The target was a bacterial DNA N-6-adenine-methyltransferase (Dam), an enzyme that methylates adenine in DNA. Its sequence, possibly a single domain of the protein, was: MKDKKSGIGSHHSANMKKDEWLTPPDVIEALGRFDLDPCSPINKPWATAKNHFSIKDDGLSQIWSGRVWCNPPYGLEAARWLNKLKNHKDGIALIFARTETKMFFDHVWNDADALLFIEGRLYFHHVDGSRAKANSGAPSVLIAYGKSNAEILKNCKIKGKYIQLS

The site spanned a helix, several strands and the neighbouring loops, and presented both nonpolar and charged side chains. The starting design was a helical minibinder of 71 residues: MSEFEDYYDMYLAAKEQYERSLELLEEGKITENHAQYAKEAFEFFKQQFLDKAPITPEEFEKEIERQRREQ

All structures and effects on binding described here were predicted by computation, and none was measured. Each design was made from, and compared with, the best one so far, called the reference.

The first design changed tyrosine 37, in the binder's second helix, to tryptophan, and was expected to be a far stronger binder. The starting design had no reliable placement on the target, but this one settled with Trp37 against the target's Trp109, Ile163 and Leu165. The larger ring probably covered this hydrophobic patch more fully. This design became the reference.

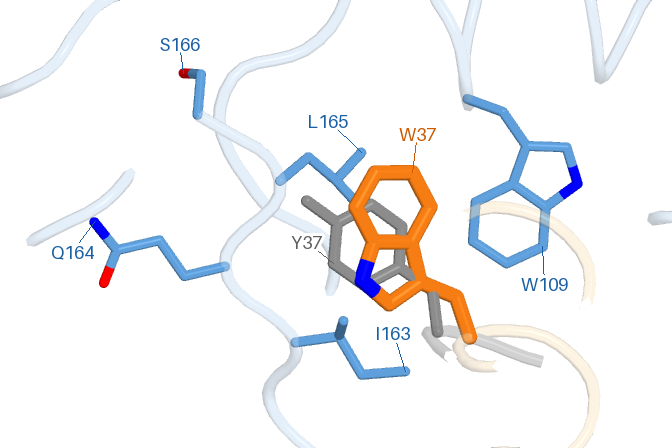
Tyrosine 37 (gray) to tryptophan (orange), with target residues including Trp109, Ile163 and Leu165 in blue. Throughout, dashed lines are the polar contacts of just the one model drawn; the text follows the consensus of the predictions, so the two can differ.

The next design changed aspartate 9 to glutamate, histidine 34 to glutamate, tryptophan 37 to tyrosine and lysine 52 to phenylalanine. It was expected to be a far weaker binder and could not be placed reliably. In the reference, Asp9 only grazed the target, His34 lay against the target's Phe105 and Trp109, and Lys52 formed a salt bridge with its Glu20. Losing the tryptophan, losing the bridge or putting a charge beside aromatic rings could each have contributed.

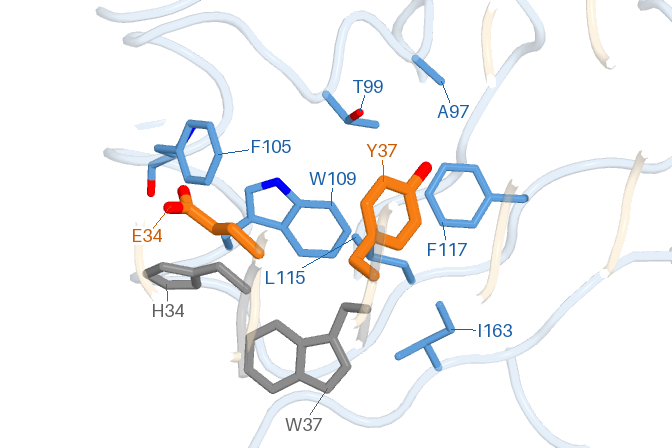
Tryptophan 37 to tyrosine and histidine 34 to glutamate, overlaid on the reference pose near target Phe105, Trp109 and Ile163.

Changing phenylalanine 45, in the second helix, to methionine was expected to give a binder of similar strength. Both side chains rested on the target's Phe117 and Pro139, suggesting that a flexible nonpolar group could stand in for the ring. The binder shifted, bringing Tyr7 against target Gly120 and Phe44 against target Ile118, without net benefit. The reference kept Phe45.

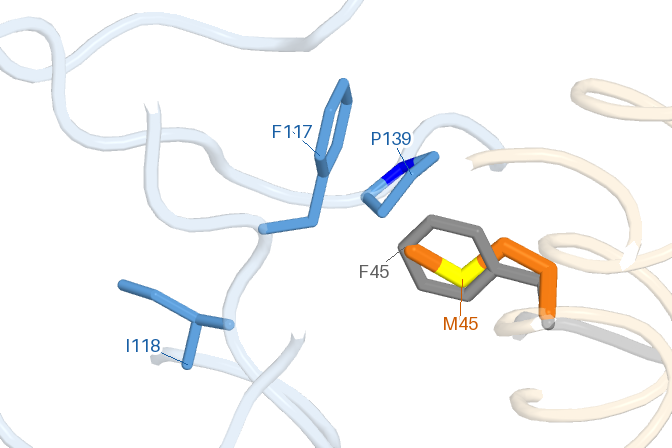
Phenylalanine 45 to methionine near target Phe117, Ile118 and Pro139, with the old binder overlaid on the new pose.

With isoleucine 30 changed to glutamate, the design was expected to be a much weaker binder. Ile30, in the loop between the first two helices, had lain against the target's Phe105, and no dependable binding position remained after the change. A carboxylate is costly to withdraw from water, and a phenyl ring probably offered little in return.

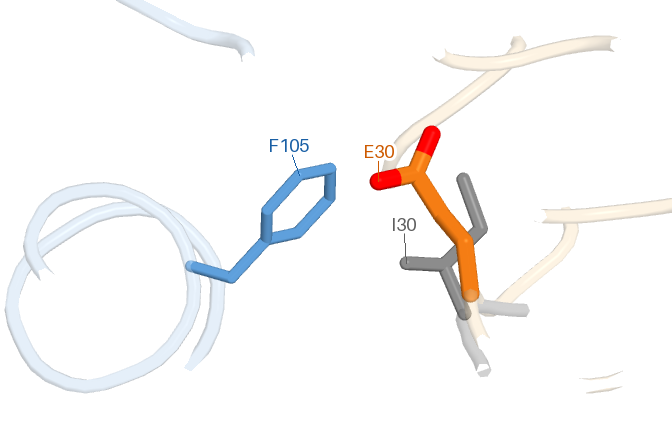
Isoleucine 30 to glutamate, overlaid on the reference pose beside target Phe105.

A weaker binder was expected from changing phenylalanine 45 to valine. The short, branched side chain lost the target's Phe117 and only brushed its Pro139, although a shift brought the binder's Phe44 against target Ile118. Since methionine had been tolerated, the position seemed to need reach as well as nonpolar character.

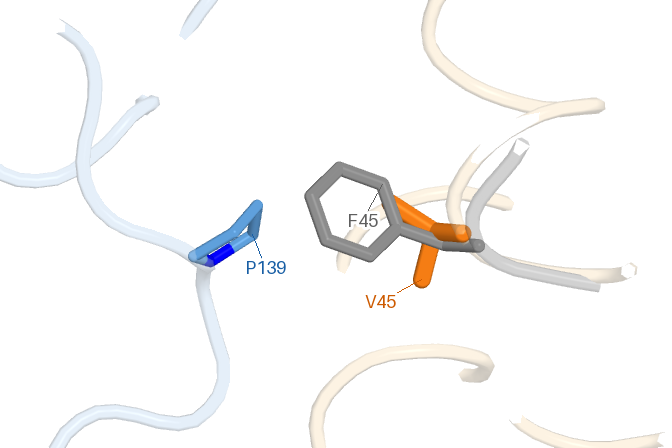
Phenylalanine 45 to valine near target Pro139, with the old binder overlaid on the new pose.

Aspartate 9 to glutamate, in the first helix, was paired with lysine 52 to phenylalanine, in the second, and the result was expected to be a weaker binder. Position 9 stayed at the margin, near the target's Gly137. Phe52 could not form the salt bridge to target Glu20 and met target Asn15 in a shifted pose. The lost charge pair was a plausible cause, though neither change was tested alone.

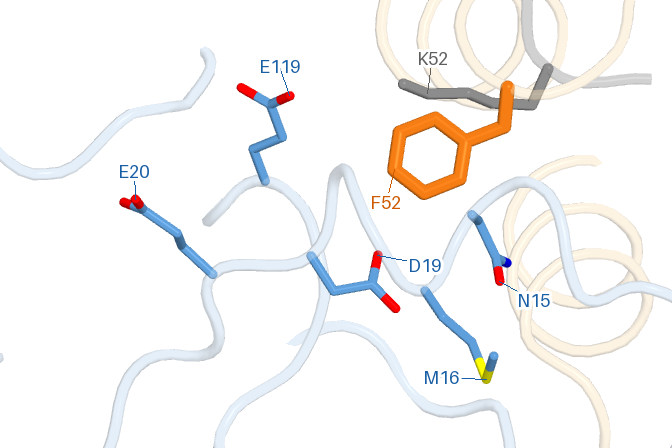
Lysine 52 to phenylalanine, with target residues including Asn15, Glu20 and Glu119.

Combining aspartate 9 to glutamate with tryptophan 37 to tyrosine was expected to give a far weaker binder. The model no longer found a convincing complex. This sequence was simply the starting design with Glu9, and it shared that design's difficulty, which pointed to the loss of tryptophan from the target's Trp109, Ile163 and Leu165.

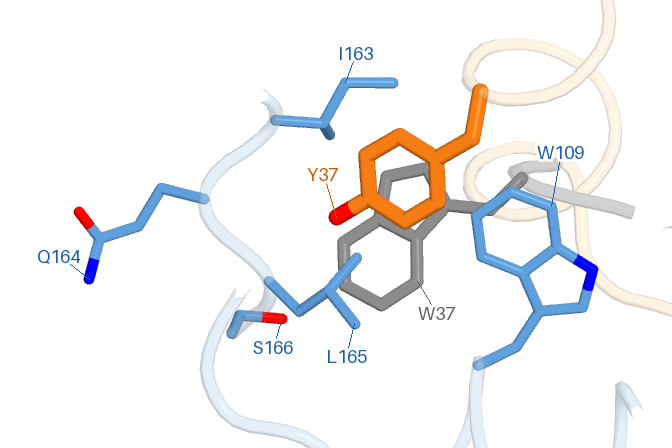
Tryptophan 37 to tyrosine, with target residues including Trp109, Ile163 and Leu165.

When alanine 41 in the second helix was changed to aspartate, the design was expected to be a much weaker binder. The alanine's methyl group had sat against the target's Phe117, whereas the variant had no settled position. Aspartate would probably have buried an unpaired charge in the middle of the nonpolar face, and it also favors helices less than alanine does.

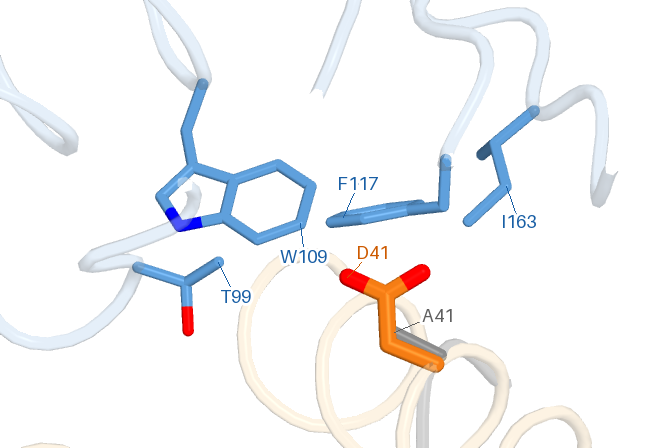
Alanine 41 to aspartate, overlaid on the reference pose near target Thr99, Trp109, Phe117 and Ile163.

The change of alanine 38 to arginine, on the same helix, was expected to produce a far weaker binder. Ala38 had made only glancing contact with the target's Trp109, yet the variant could not be docked with confidence. There was probably no room for a long, charged side chain. A residue that contributes little contact may still need to be small.

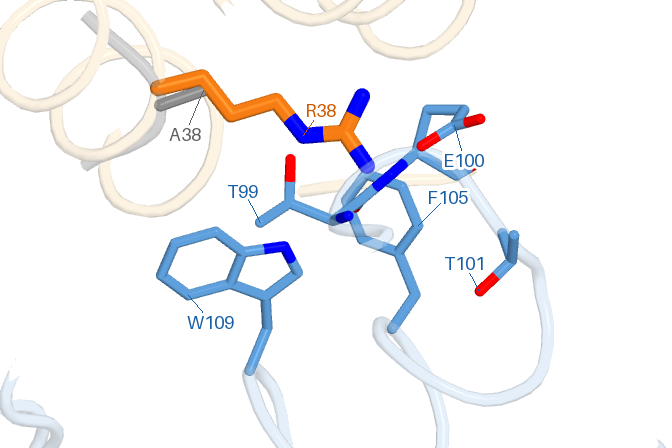
Alanine 38 to arginine, overlaid on the reference pose near target Thr99, Phe105 and Trp109.

Another design changed glutamate 3 to arginine, tyrosine 7 to phenylalanine, leucine 24 to alanine and phenylalanine 44 to methionine. It was expected to be a much weaker binder, and its placement was uncertain. Glu3 had made no lasting contact, but Tyr7 had met target Glu20, Leu24 had met target Phe105, and Phe44 had covered target Glu119, Gly160 and Lys161. Reduced packing at positions 24 and 44 was a reasonable explanation, but the effects could not be separated.

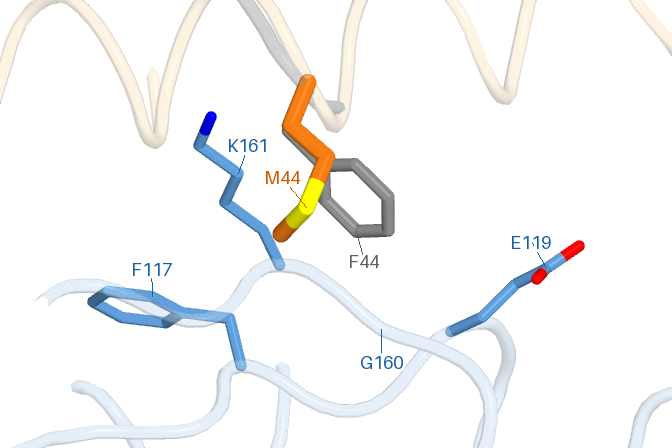
Phenylalanine 44 to methionine, overlaid on the reference pose near target Phe117, Glu119, Gly160 and Lys161.

Phenylalanine 4 to tyrosine, in the first helix, together with asparagine 33 to arginine, in the second, was expected to give a stronger binder. Neither position touched the target consistently, before or after. The binder's Asp9 settled against target Gly137, but the contacts did not clearly explain the gain. Both changes joined Trp37 in the new reference.

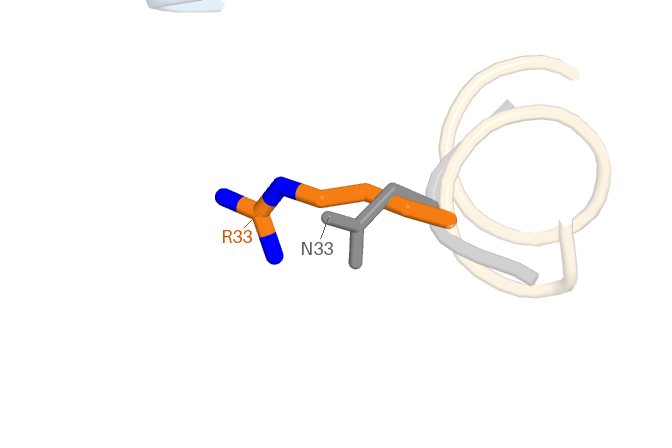
Asparagine 33 to arginine, with no target residue near enough to be shown.

With phenylalanine 45 changed to tyrosine, the design was expected to be a stronger binder. The ring kept its contacts with the target's Phe117 and Pro139, and the residue now also touched target Ile118 and hydrogen-bonded to its backbone. Tyrosine apparently supplied the reach that valine lacked, plus a hydroxyl able to satisfy a polar group on the strand. Although the binder's Asp9 and Phe44 lost packing against target Gly137 and Phe117, respectively, this became the reference.

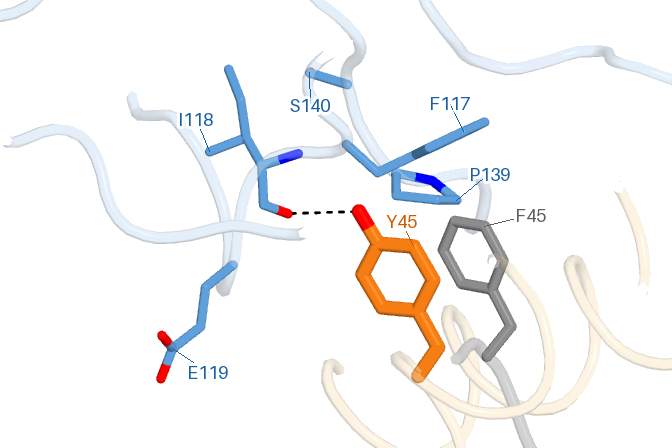
Phenylalanine 45 to tyrosine, with target residues including Phe117, Ile118 and Pro139.

Tryptophan 37 to tyrosine, made alone in this reference, was expected to yield a weaker binder. This time the complex held, with Tyr37 touching the same target residues, Trp109, Ile163 and Leu165, and Lys52 gaining a salt bridge to target Glu20. The smaller, more polar ring probably covered the patch less well, while the changes adopted in the meantime may have kept the binder in place. Trp37 was retained.

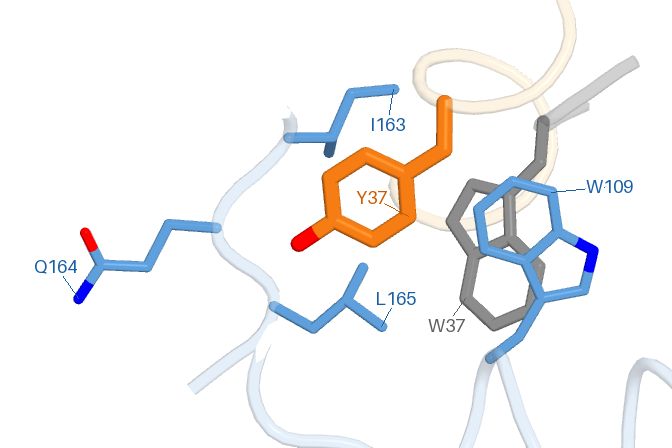
Tryptophan 37 to tyrosine, beside target Trp109, Ile163, Gln164 and Leu165.

Changing phenylalanine 44 to tyrosine and arginine 68 to valine was expected to leave the binder about as strong as before. Tyr44 covered the target's Glu119, Gly160 and Lys161 just as phenylalanine had, and position 68, in the third helix, had no steady partner either way. The binder's Tyr7 gained contacts with target Glu119 and Gly120, including a hydrogen bond to the former, while Gln48 lost its bond to the Gly120 backbone. These effects may have cancelled, and neither change was kept.

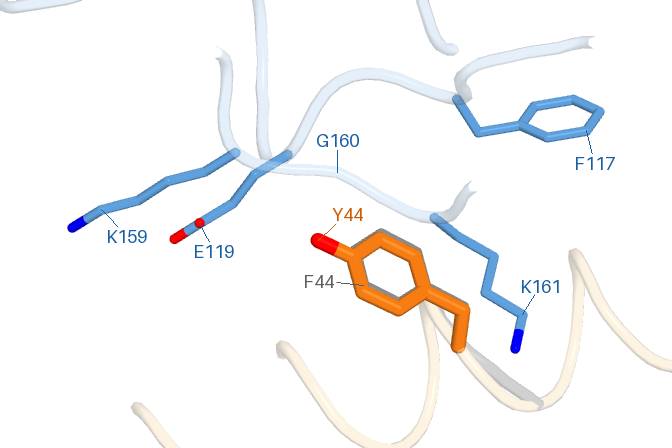
Phenylalanine 44 to tyrosine, with target residues including Glu119, Gly160 and Lys161.

The design with leucine 24 changed to valine, in the first helix, was expected to be a weaker binder. Leucine had reached the target's Phe105, but valine, shorter by a carbon, no longer did so consistently, and the binder shifted. Length again appeared to matter, and valine's lower preference for helices may have added to the cost.

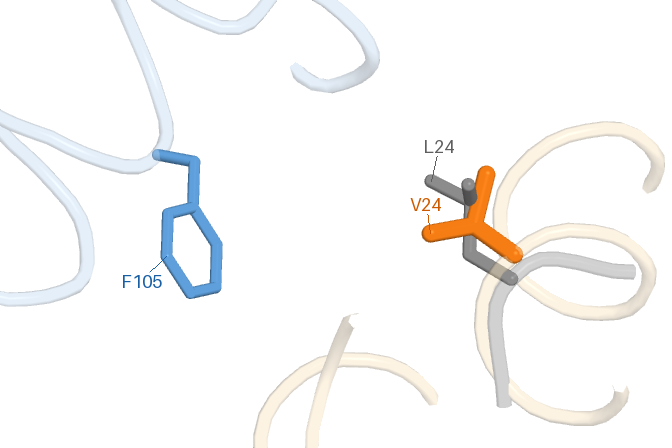
Leucine 24 to valine, beside target Phe105.

Also in the first helix, aspartate 6 to glutamate and methionine 10 to phenylalanine were together expected to give a weaker binder. Glu6 preserved the salt bridge to the target's Arg121 and added packing against it. Phe10 kept methionine's contacts with target Gly120 and Pro139 and extended to Arg121, Gly137 and Ala138. The contacts therefore did not explain the loss, although a rigid ring may have fitted these loops less comfortably than a flexible chain.

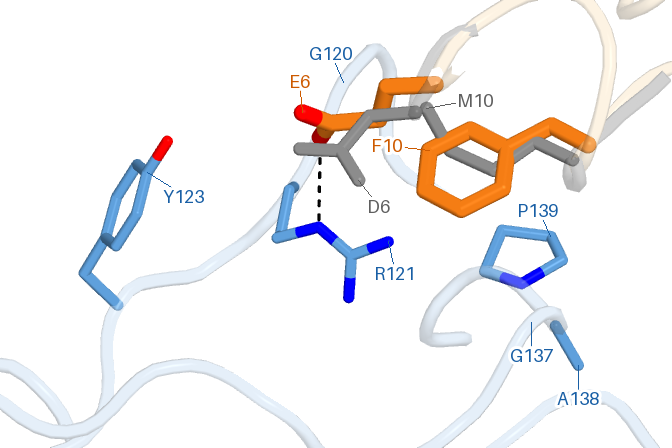
Methionine 10 to phenylalanine and aspartate 6 to glutamate, with target residues including Gly120, Arg121 and Pro139.

The next design changed histidine 34 to isoleucine, alanine 41 to isoleucine, glutamine 48 to asparagine and alanine 53 to valine. It was expected to be a stronger binder and became the reference. Along the second helix, Ile34 stayed against the target's Phe105 and Trp109 but gave up histidine's hydrogen bond to target Asn110. Ile41 kept target Phe117 and also reached Ile163, and the hydrogen bond from position 48 moved along the target backbone from Gly120 to Glu119.

Position 53, in a loop, remained without a steady contact, and a shift of the binder returned Asp9 to target Gly137. Fuller nonpolar packing was a plausible source of the gain, consistent with the poor prediction for aspartate at position 41, but no single change could be credited.

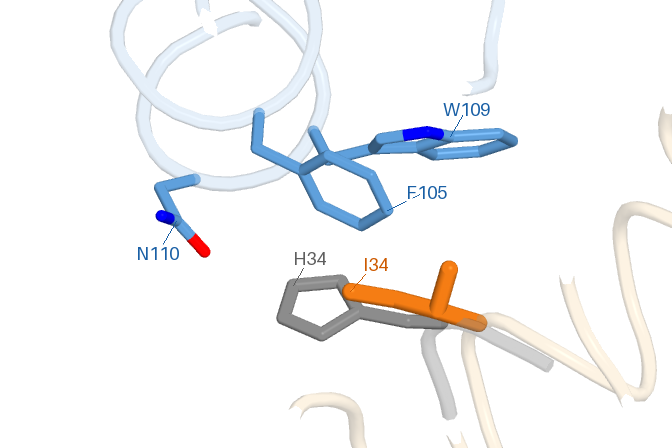
Histidine 34 to isoleucine, beside target Phe105, Trp109 and Asn110.

Glutamine 17 to aspartate, in the first helix, was expected to make neither a stronger nor a weaker binder. Gln17 had hydrogen-bonded to the target's Thr99 and the backbone of its Ala97. In a shifted pose, Asp17 lay against target Arg98, Thr99 and Glu100, bonded to the side chain and backbone of Thr99, and formed a salt bridge with Arg98, as did the binder's Glu16. The cost of removing water from these charges may have offset the new interactions. Gln17 was retained.

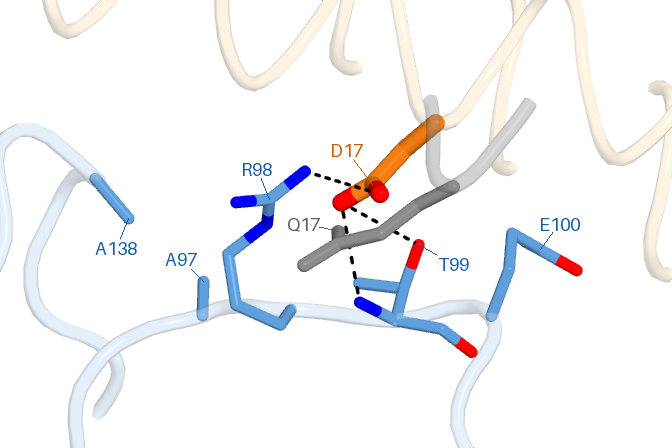
Glutamine 17 to aspartate, with target residues including Ala97, Arg98, Thr99 and Glu100.

Aspartate 6 to histidine, glutamate 40 to aspartate, tyrosine 45 to tryptophan and asparagine 48 to glutamate were made together, and the design was expected to be a far weaker binder. No trustworthy complex emerged. Glu40 had only skimmed the target's Lys161, but Asp6 had paired with target Arg121, and Tyr45 and Asn48 had bonded to the target backbone. A lost salt bridge, crowding by tryptophan or repulsion between Glu48 and target Glu119 could each have played a part.

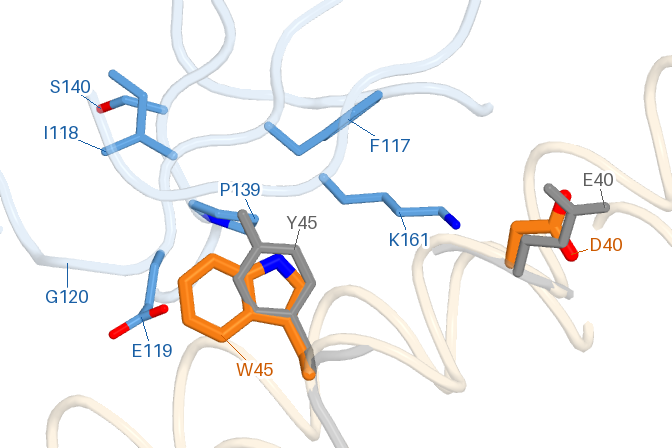
Tyrosine 45 to tryptophan and glutamate 40 to aspartate, overlaid on the reference pose near target Phe117, Ile118, Pro139 and Lys161.

The best design overall thus carried Tyr4, Arg33, Ile34, Trp37, Ile41, Tyr45, Asn48 and Val53. It had a confidently modelled interface and was expected to be a far stronger binder than the starting design. Its sequence was: MSEYEDYYDMYLAAKEQYERSLELLEEGKITERIAQWAKEIFEFYKQNFLDKVPITPEEFEKEIERQRREQ

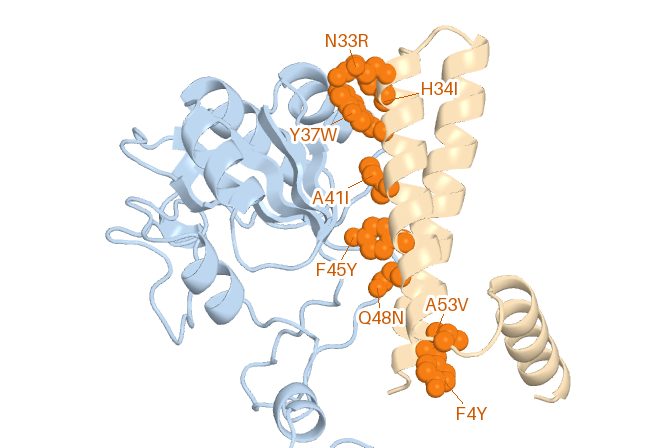
The final complex, with the target in pale blue, the binder in pale orange and the side chains that differ from the start as orange spheres.

The predictions favored a binder that laid a continuous nonpolar face across the target's Phe105, Trp109, Phe117, Ile163 and Leu165. On the binder, this meant tryptophan in preference to tyrosine at position 37, aliphatic side chains long enough to reach target Phe105 at positions 24 and 30, and isoleucines at 34 and 41, though these last were adopted only as part of a group. Position 45 did best with tyrosine, which combined packing with a hydrogen bond to the target backbone, while position 44 appeared to accept phenylalanine or tyrosine.

Around that core, the favored design set a flexible Met10 against the target's loops, used Gln17 and Asn48 for hydrogen bonds, and paired Asp6 and Lys52 with target Arg121 and Glu119, respectively. The predictions disfavored acidic residues at binder positions 30 and 41, arginine in place of the small Ala38, and shortening to valine at 24 or 45. Additional contacts did not by themselves improve predicted binding, which appeared to depend more on matching the size and polarity of each side chain to the surface it faced.